A binder for this site on GlnQ, a glutamine transport ATP-binding protein from Gammaproteobacteria, faces a mixed surface of aliphatic, aromatic and charged groups. Covering nonpolar atoms is generally favorable, but taking water away from polar ones has a cost unless they find new partners.

The target sequence is: MVFQQFHLIPFLTALENVMLAQHYHSVVDEVAARKVLDQVGLGHRFDHLPSQLSGGEQQRVCIARALVNEPR

The starting binder is a nanobody: QVQLQESGGGLVQPGGSLTLSCAASGYTGRILVMGWFRQAPGKENEGVAAIFLLSGRKTYADSVKGRFTISRDNAKDTVYLRMNSLKPEDTAIYYCASKDLDHADNGEYQYWGQGTQVTVSS

Computed backbone of the complex, before any changes:
């Protein structure tokens, strides 16, 4: 794997970290990426870097990253 | 595995404009960031501008905000640096650089062009 599931890329925002997971598995869809971040309570954190997030917020970005490629 | 080639440098008078181009080739589908750096004589290398290819987000050094614009041609793996209102202190060798997915947990740019000289003098 070119990146680890539990580590956020430090120079990418929360939104970009989710979009990276889309890029790895399918096609980038920013609307879907925003939606899963909002679902995990990070609708006000799209443009934050990992260094600007609490540990709990970072964990929720990782959850959003795992969810974004799930079909529904 | 990525090769970067700059072009567009040259001599220009103060207040003038230039547009630099950086063409990427090789395994370019995994590039995450493309950026411009410059090194003036006797000075450290400094970041000028960057574009994040997933989102289109752009960053600029404070010294160039409002004067320089980074952009990308999505149909080609090419980024541009449009430099307006050039000053003598913008004189430098300008380098294109990239970060890719395979080195994303490294904070440094992995691939570098050979540089293009920009000289601003009357």
């Amino acid at each position: 794997m070119v990146f680890q599931q539990f580590h956020l890329i430090p120079f990418l925002t929360a939104l970009e970290n989710v979009m990276l997971a889309q890029h790895y598995h399918s096609v980038v869809d920013e609307v879907a990426a925003r939606k899963v971040l909002d679902q995990v309570g990070l609708g006000h954190r799209f443009d934050h870097l990992p260094s600007q997030l609490s540990g709990g917020e970072q964990q929720r970005v990782c959850i959003a990253r795992a969810l974004v490629n799930e079909p529904r | 595995q990525v090769q970067l080639q700059e072009s567009g440098g040259g001599l220009v008078q103060p207040g003038g404009s230039l547009t630099l181009s950086c063409a990427a080739s090789g395994y370019t589908g995994r590039i995450l960031v493309m950026g411009w750096f410059r090194q003036a004589p006797g000075k450290e290398n400094e970041g000028v501008a960057a574009i994040f290819l997933l989102s289109g987000r752009k960053t600029y050094a404070d010294s160039v905000k409002g004067r320089f614009t980074i952009s990308r041609d999505n149909a080609k793996d090419t980024v541009y640096l449009r430099m307006n209102s050039l000053k003598p202190e913008d004189t430098a060798i300008y380098y294109c650089a990239s970060k890719d997915l395979d080195h994303a947990d490294n904070g440094e740019y992995q691939y570098w062009g050979q540089g293009t000289q920009v000289t601003v003098s009357s």

All structures and binding effects here are computed, and only experiments could confirm them. Numbering is sequential along each chain and follows no antibody scheme.

In the starting model, binder L32 and V33 in CDR1, F52 in CDR2 and K99 in CDR3 gather around target F11. Binder L54 and L101 touch target L20, while binder S55 and R57 engage target E16. Each trial mutates the best binder so far, called the reference, and is compared with it.

## Trial 1: positions 54 and 55

The mutations are L to Y at position 54, which rests on target L20 and H23, and S to R at position 55, which hydrogen-bonds to target E16. The pair seems to diminish predicted affinity greatly. No reliable binding pose emerges, so the new contacts are unknown and neither mutation can be singled out.

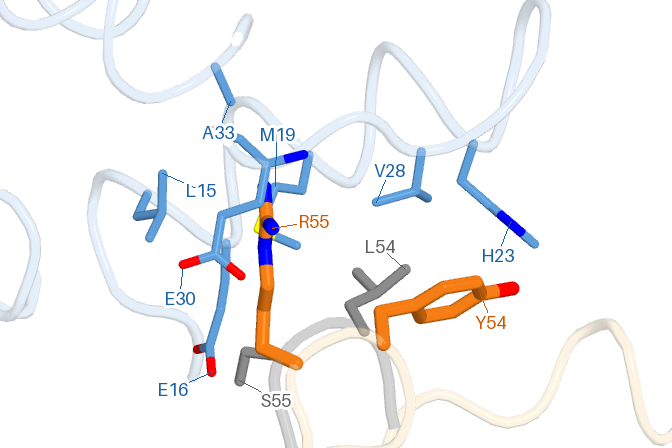
L to Y at 54 and S to R at 55 are overlaid on the reference pose, with old side chains gray, new ones orange and target residues, including E16, M19 and H23, blue. In every panel, a dashed line is a polar contact in that particular model; a bond that most other predictions lack is treated as absent in the text.

## Trial 2: positions 32, 52 and 99

This trial combines L to M at position 32, F to W at position 52 and K to Y at position 99. All three old residues touch target F11, with position 32 also reaching target L20 and position 52 target L12. What the combination does, basically, is reduce modelled binding sharply. The binder's placement is uncertain, perhaps because reshaping three neighbors of one ring spoils their fit.

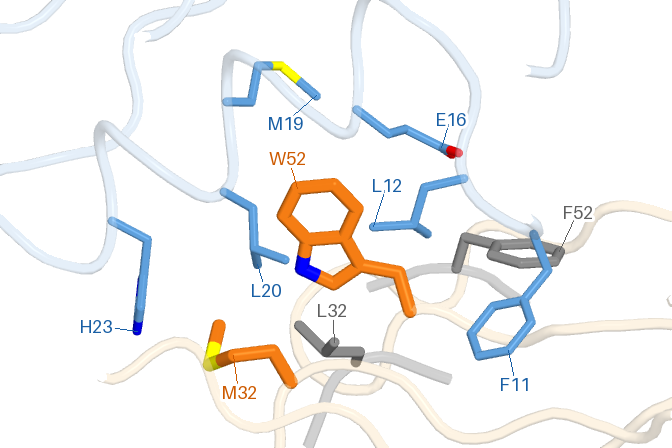
F to W at 52 and L to M at 32 appear with target F11, L12 and L20.

## Trial 3: position 55

S to T at position 55 adds a methyl group to a hydrogen-bond partner of target E16. Predicted affinity shows essentially no departure from the reference, and the mutation is not kept. Threonine retains the hydrogen bond and also touches target M19, an extra contact that apparently adds little.

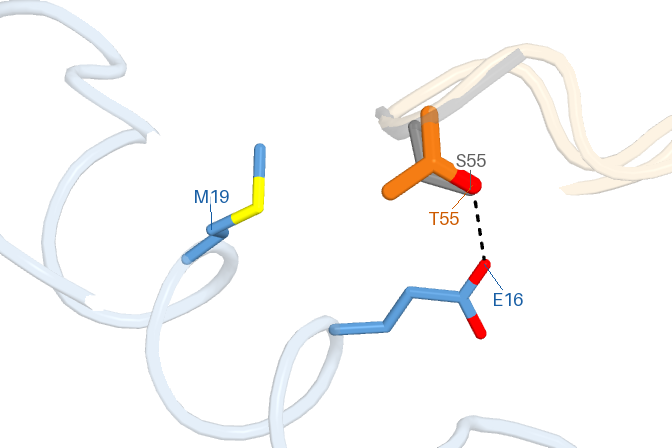
S to T at 55 is shown beside target E16 and M19.

## Trial 4: positions 32 and 104

L to F at position 32 alters a contact with target F11 and L20, and A to W at position 104, in CDR3, alters one with target I9. Together they seem to diminish computed affinity. There is no dependable pose to inspect, though either larger side chain might crowd the interface.

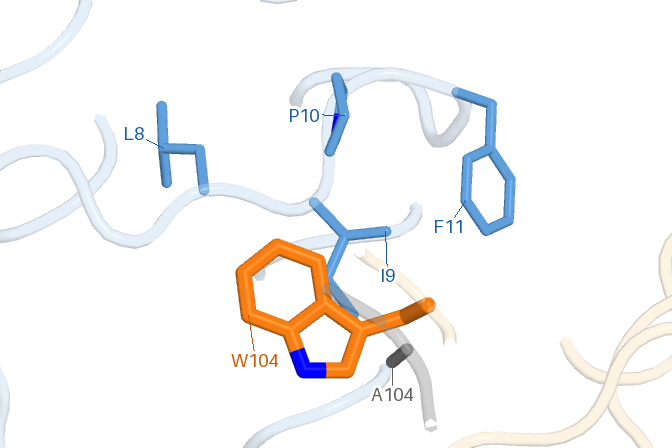
A to W at 104 is drawn with target L8, I9, P10 and F11.

## Trial 5: position 54

L to N at position 54 replaces the leucine lying against target L20 and H23 with an amide of similar size. What this does is cut predicted binding severely. The pose is unresolved, but a likely reason is that an amide is costly to dehydrate and a poor partner for the target's leucine.

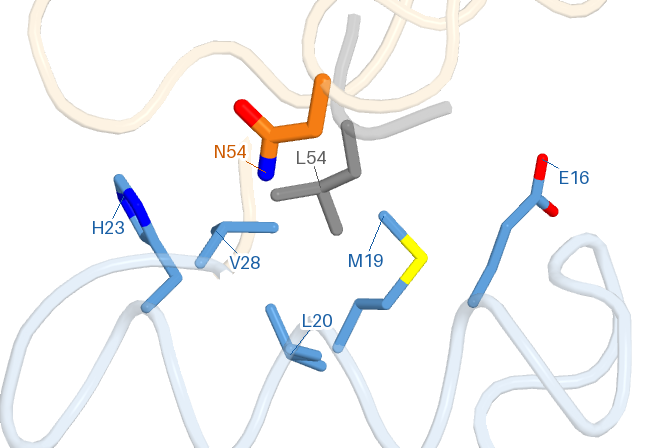
L to N at 54 is overlaid on the reference pose near target M19, L20 and H23.

## Trial 6: position 33

V to I at position 33 adds one carbon to a side chain touching target F11. Predicted affinity declines from the reference. The model cannot place this variant with confidence, and one possibility is that the position has little spare room.

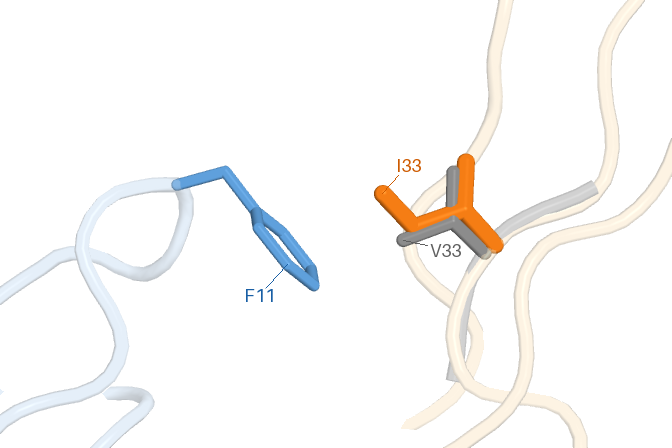
V to I at 33 is shown with target F11.

## Trial 7: position 101

L to R at position 101 changes a CDR3 contact with target L20. The mutation seems to weaken modelled binding. No trustworthy contacts are available, but a long, charged side chain plausibly suits this nonpolar neighbor poorly.

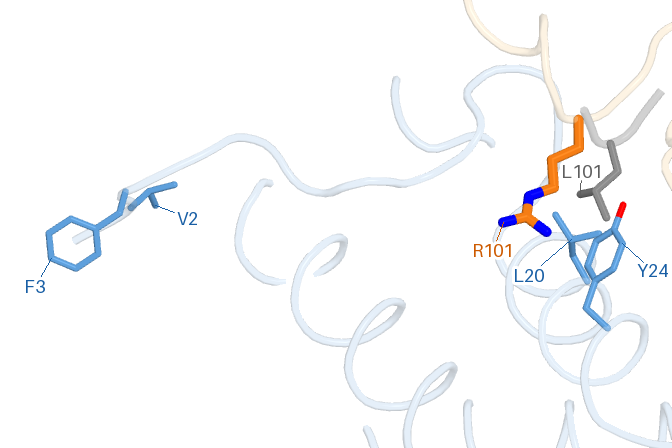
L to R at 101 appears with target V2, F3, L20 and Y24.

## Trial 8: positions 52, 54 and 101

The mutations are F to H at position 52, L to F at position 54 and L to T at position 101. On the target, the first old residue touches F11 and L12, the second L20 and H23, and the third L20. Their net effect is to reduce predicted binding, so the starting design remains the reference. With three changes and an uncertain pose, the loss cannot be assigned to any one.

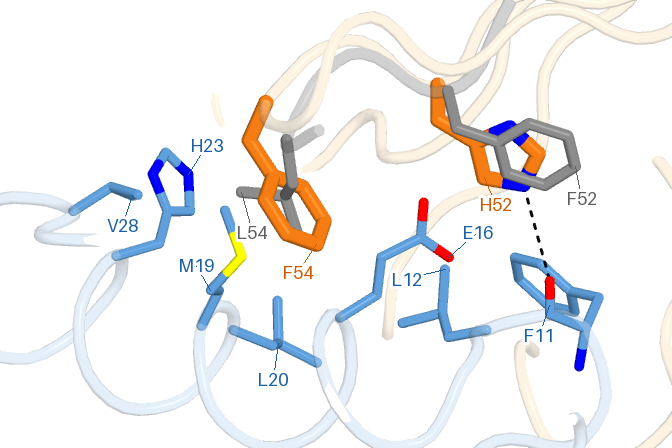
L to F at 54 and F to H at 52 are drawn with target F11, L12, L20 and H23.

## Trial 9: positions 52, 55 and 101

Here F to Y at position 52 joins S to T at position 55 and L to T at position 101. The old residues contact target F11 and L12, target E16, and target L20, respectively. Predicted affinity improves over the reference, and all three mutations are carried forward.

Binder Y52 lies against target F11, binder T55 hydrogen-bonds to target E16 and touches M19, and binder T101 meets target Y24. Since T55 alone is about neutral, the gain may come from the other two mutations or from the combination.

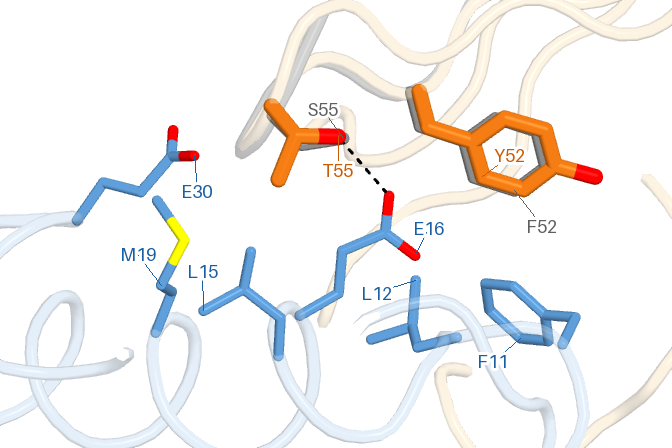
S to T at 55 and F to Y at 52 appear with target F11, L12, E16 and M19.

## Trial 10: positions 29, 54 and 105

This trial makes G to L at position 29 in CDR1, L to E at position 54, and D to E at position 105 in CDR3. Binder L54 now rests on target L20, while G29 and D105 only graze target H23 and I9, respectively. The set seems to diminish computed affinity greatly, and leaves no reliable pose. A carboxylate beside target L20, and near the like-charged E16, is a plausible cause, although the other mutations may contribute.

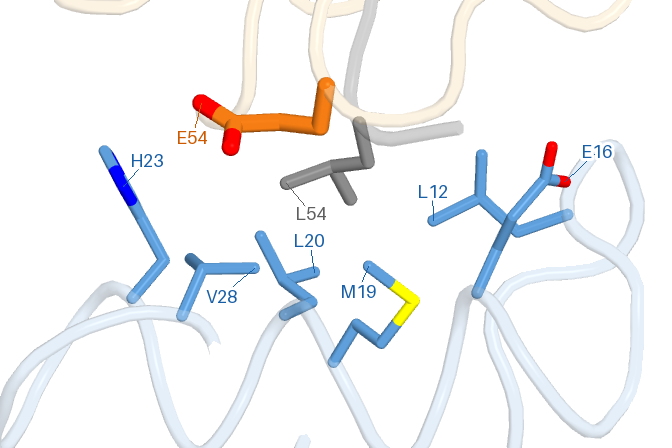
L to E at 54 is overlaid on the reference pose near target E16, L20 and H23.

## Trial 11: position 54

L to V at position 54 shortens the side chain touching target L20. What the mutation does, basically, is lower predicted binding by a wide margin. The pose is uncertain, but being nonpolar appears insufficient here: valine, which branches close to the backbone, probably lacks the reach.

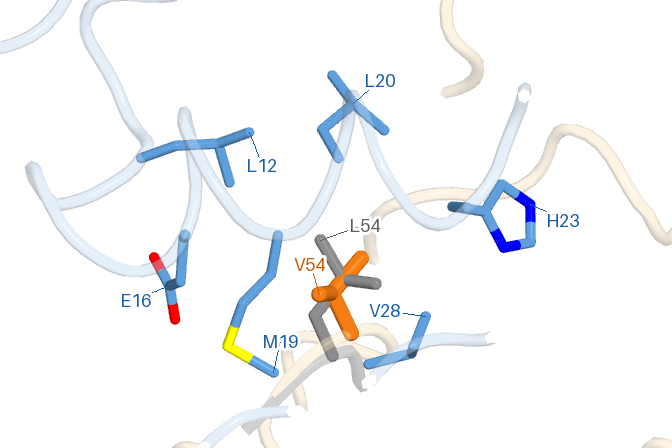
L to V at 54 is shown with target M19, L20 and H23.

## Trial 12: position 54

L to F at position 54 puts a ring in place of that same contact with target L20. Modelled affinity improves, and this variant becomes the reference.

Binder F54 spans target M19, L20, H23 and V28, probably covering this largely nonpolar patch more fully. Elsewhere, binder L32 and Y52 gain contact with target L12 and binder T101 with target L20, while binder V33 loses target F11. The same mutation is part of trial 8, which suggests that histidine at 52, or the different background, accounts for that loss.

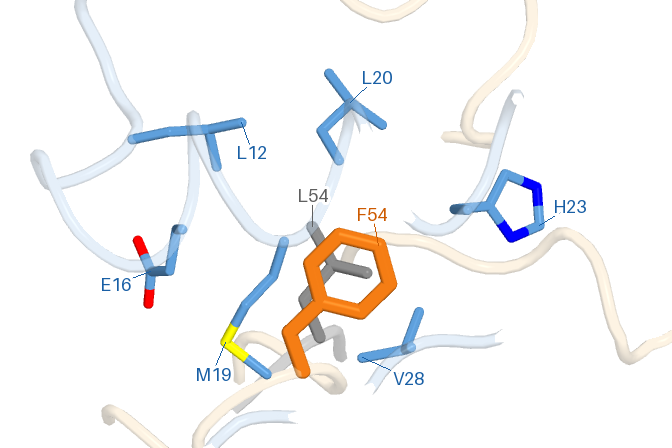
L to F at 54 is drawn with target M19, L20, H23 and V28.

## Trial 13: position 105

D to W at position 105 replaces a residue that only brushes target I9. The mutation seems to diminish predicted affinity sharply. Tryptophan does settle against I9, so the contacts do not explain the loss. An added contact need not mean a better design.

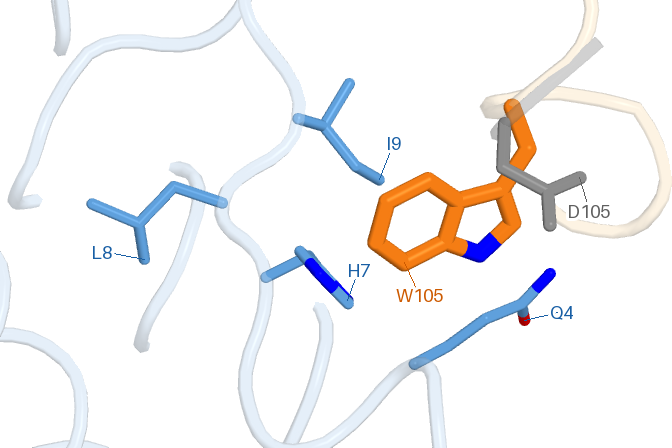
D to W at 105 appears with target Q4, H7, L8 and I9.

## Trial 14: position 57

R to F at position 57 replaces a CDR2 residue that forms a salt bridge with target E16, hydrogen-bonds to the backbone of target F11 and touches target T13. What it does is reduce computed binding greatly. No dependable pose results, and the likely reason is that phenylalanine can supply neither polar interaction.

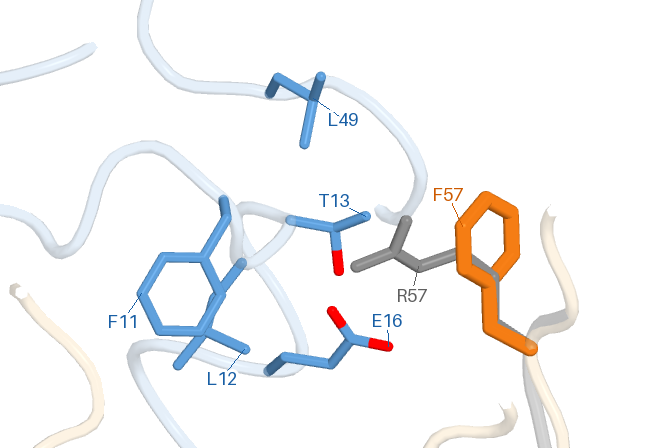
R to F at 57 is overlaid on the reference pose near target F11, T13 and E16.

## Trial 15: position 52

Y to L at position 52 exchanges the ring resting on target L12 for an aliphatic side chain. Predicted affinity falls far below the reference.

Leucine touches target L12 and E16, and its neighbors rearrange. Some contacts appear, including binder V33 with target F11, but binder T55 loses its hydrogen bond to target E16, binder F54 leaves target V28, and binder L32 leaves target L12. The tyrosine may therefore help position the residues around it.

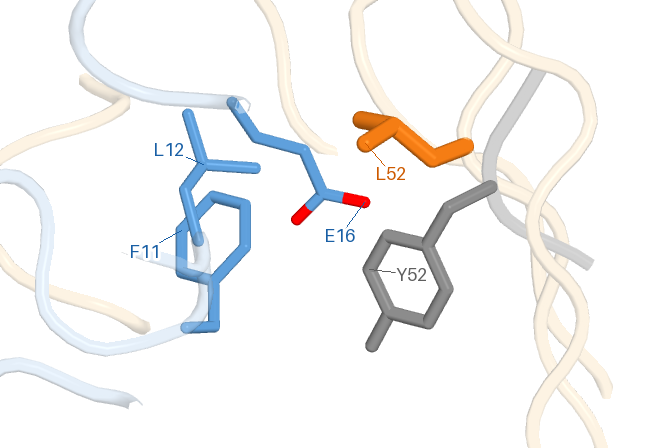
Y to L at 52 is shown with target F11, L12 and E16.

## Trial 16: positions 53 and 104

The mutations are L to S at position 53, a CDR2 residue with no consistent target contact, and A to V at position 104, which now only skims target I9, F11, L20 and Y24. The pair seems to enhance predicted affinity, and both are kept.

Binder V104 sits against target I9, while binder S53 still has no stable partner. Valine may fit more snugly, and serine may influence the loop's shape, but their contributions cannot be separated.

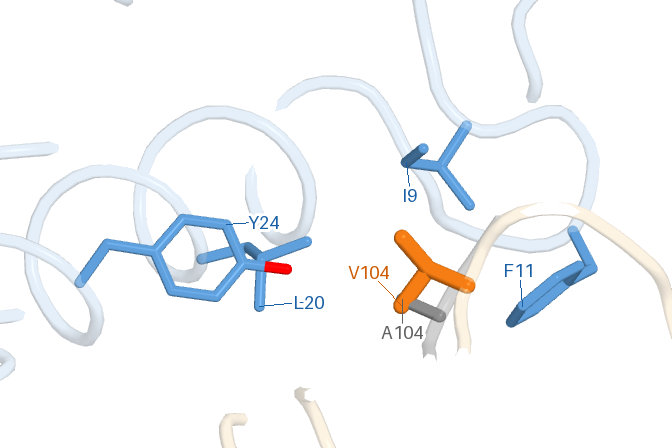
A to V at 104 is drawn with target I9, F11, L20 and Y24.

## What this target asks of a binder

The design from trial 16 is the best overall, and is predicted to bind far better than the start. It carries Y52, S53, F54, T55, T101 and V104, and its interface is modelled with confidence.

Its sequence is: QVQLQESGGGLVQPGGSLTLSCAASGYTGRILVMGWFRQAPGKENEGVAAIYSFTGRKTYADSVKGRFTISRDNAKDTVYLRMNSLKPEDTAIYYCASKDTDHVDNGEYQYWGQGTQVTVSS

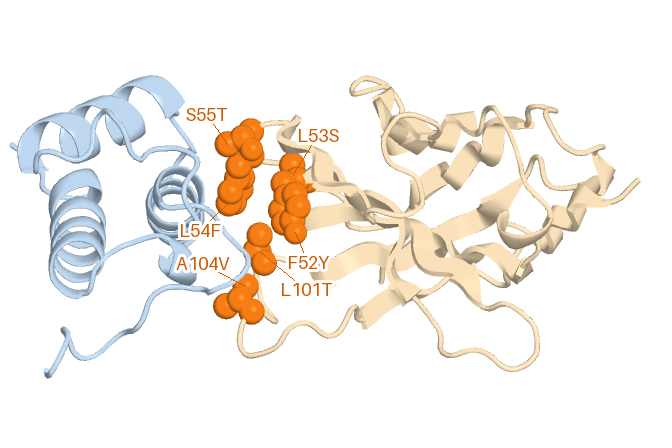
The whole final complex shows the target in pale blue and the binder in pale orange, with side chains that differ from the start as orange spheres.

The predictions favor a large nonpolar side chain at binder position 54, with phenylalanine covering target M19, L20, H23 and V28. They also favor a six-membered aromatic ring at position 52, where tyrosine joins binder L32 and K99 in covering target F11 and L12. Target E16 is best served by arginine at binder position 57 and a small hydroxyl-bearing residue at 55.

In CDR3, the favored design has compact side chains at two positions, though each is supported only in combination. Binder V104 touches target I9, and binder T101 touches target L20, hydrogen-bonds to target H23 and makes a backbone hydrogen bond with target Y24.

The predictions disfavor short or polar residues at 54, leucine at 52, phenylalanine at 57, isoleucine at 33, arginine at 101 and tryptophan at 105. Added bulk appears to help only where it fits a nonpolar patch and preserves the neighboring polar pairings.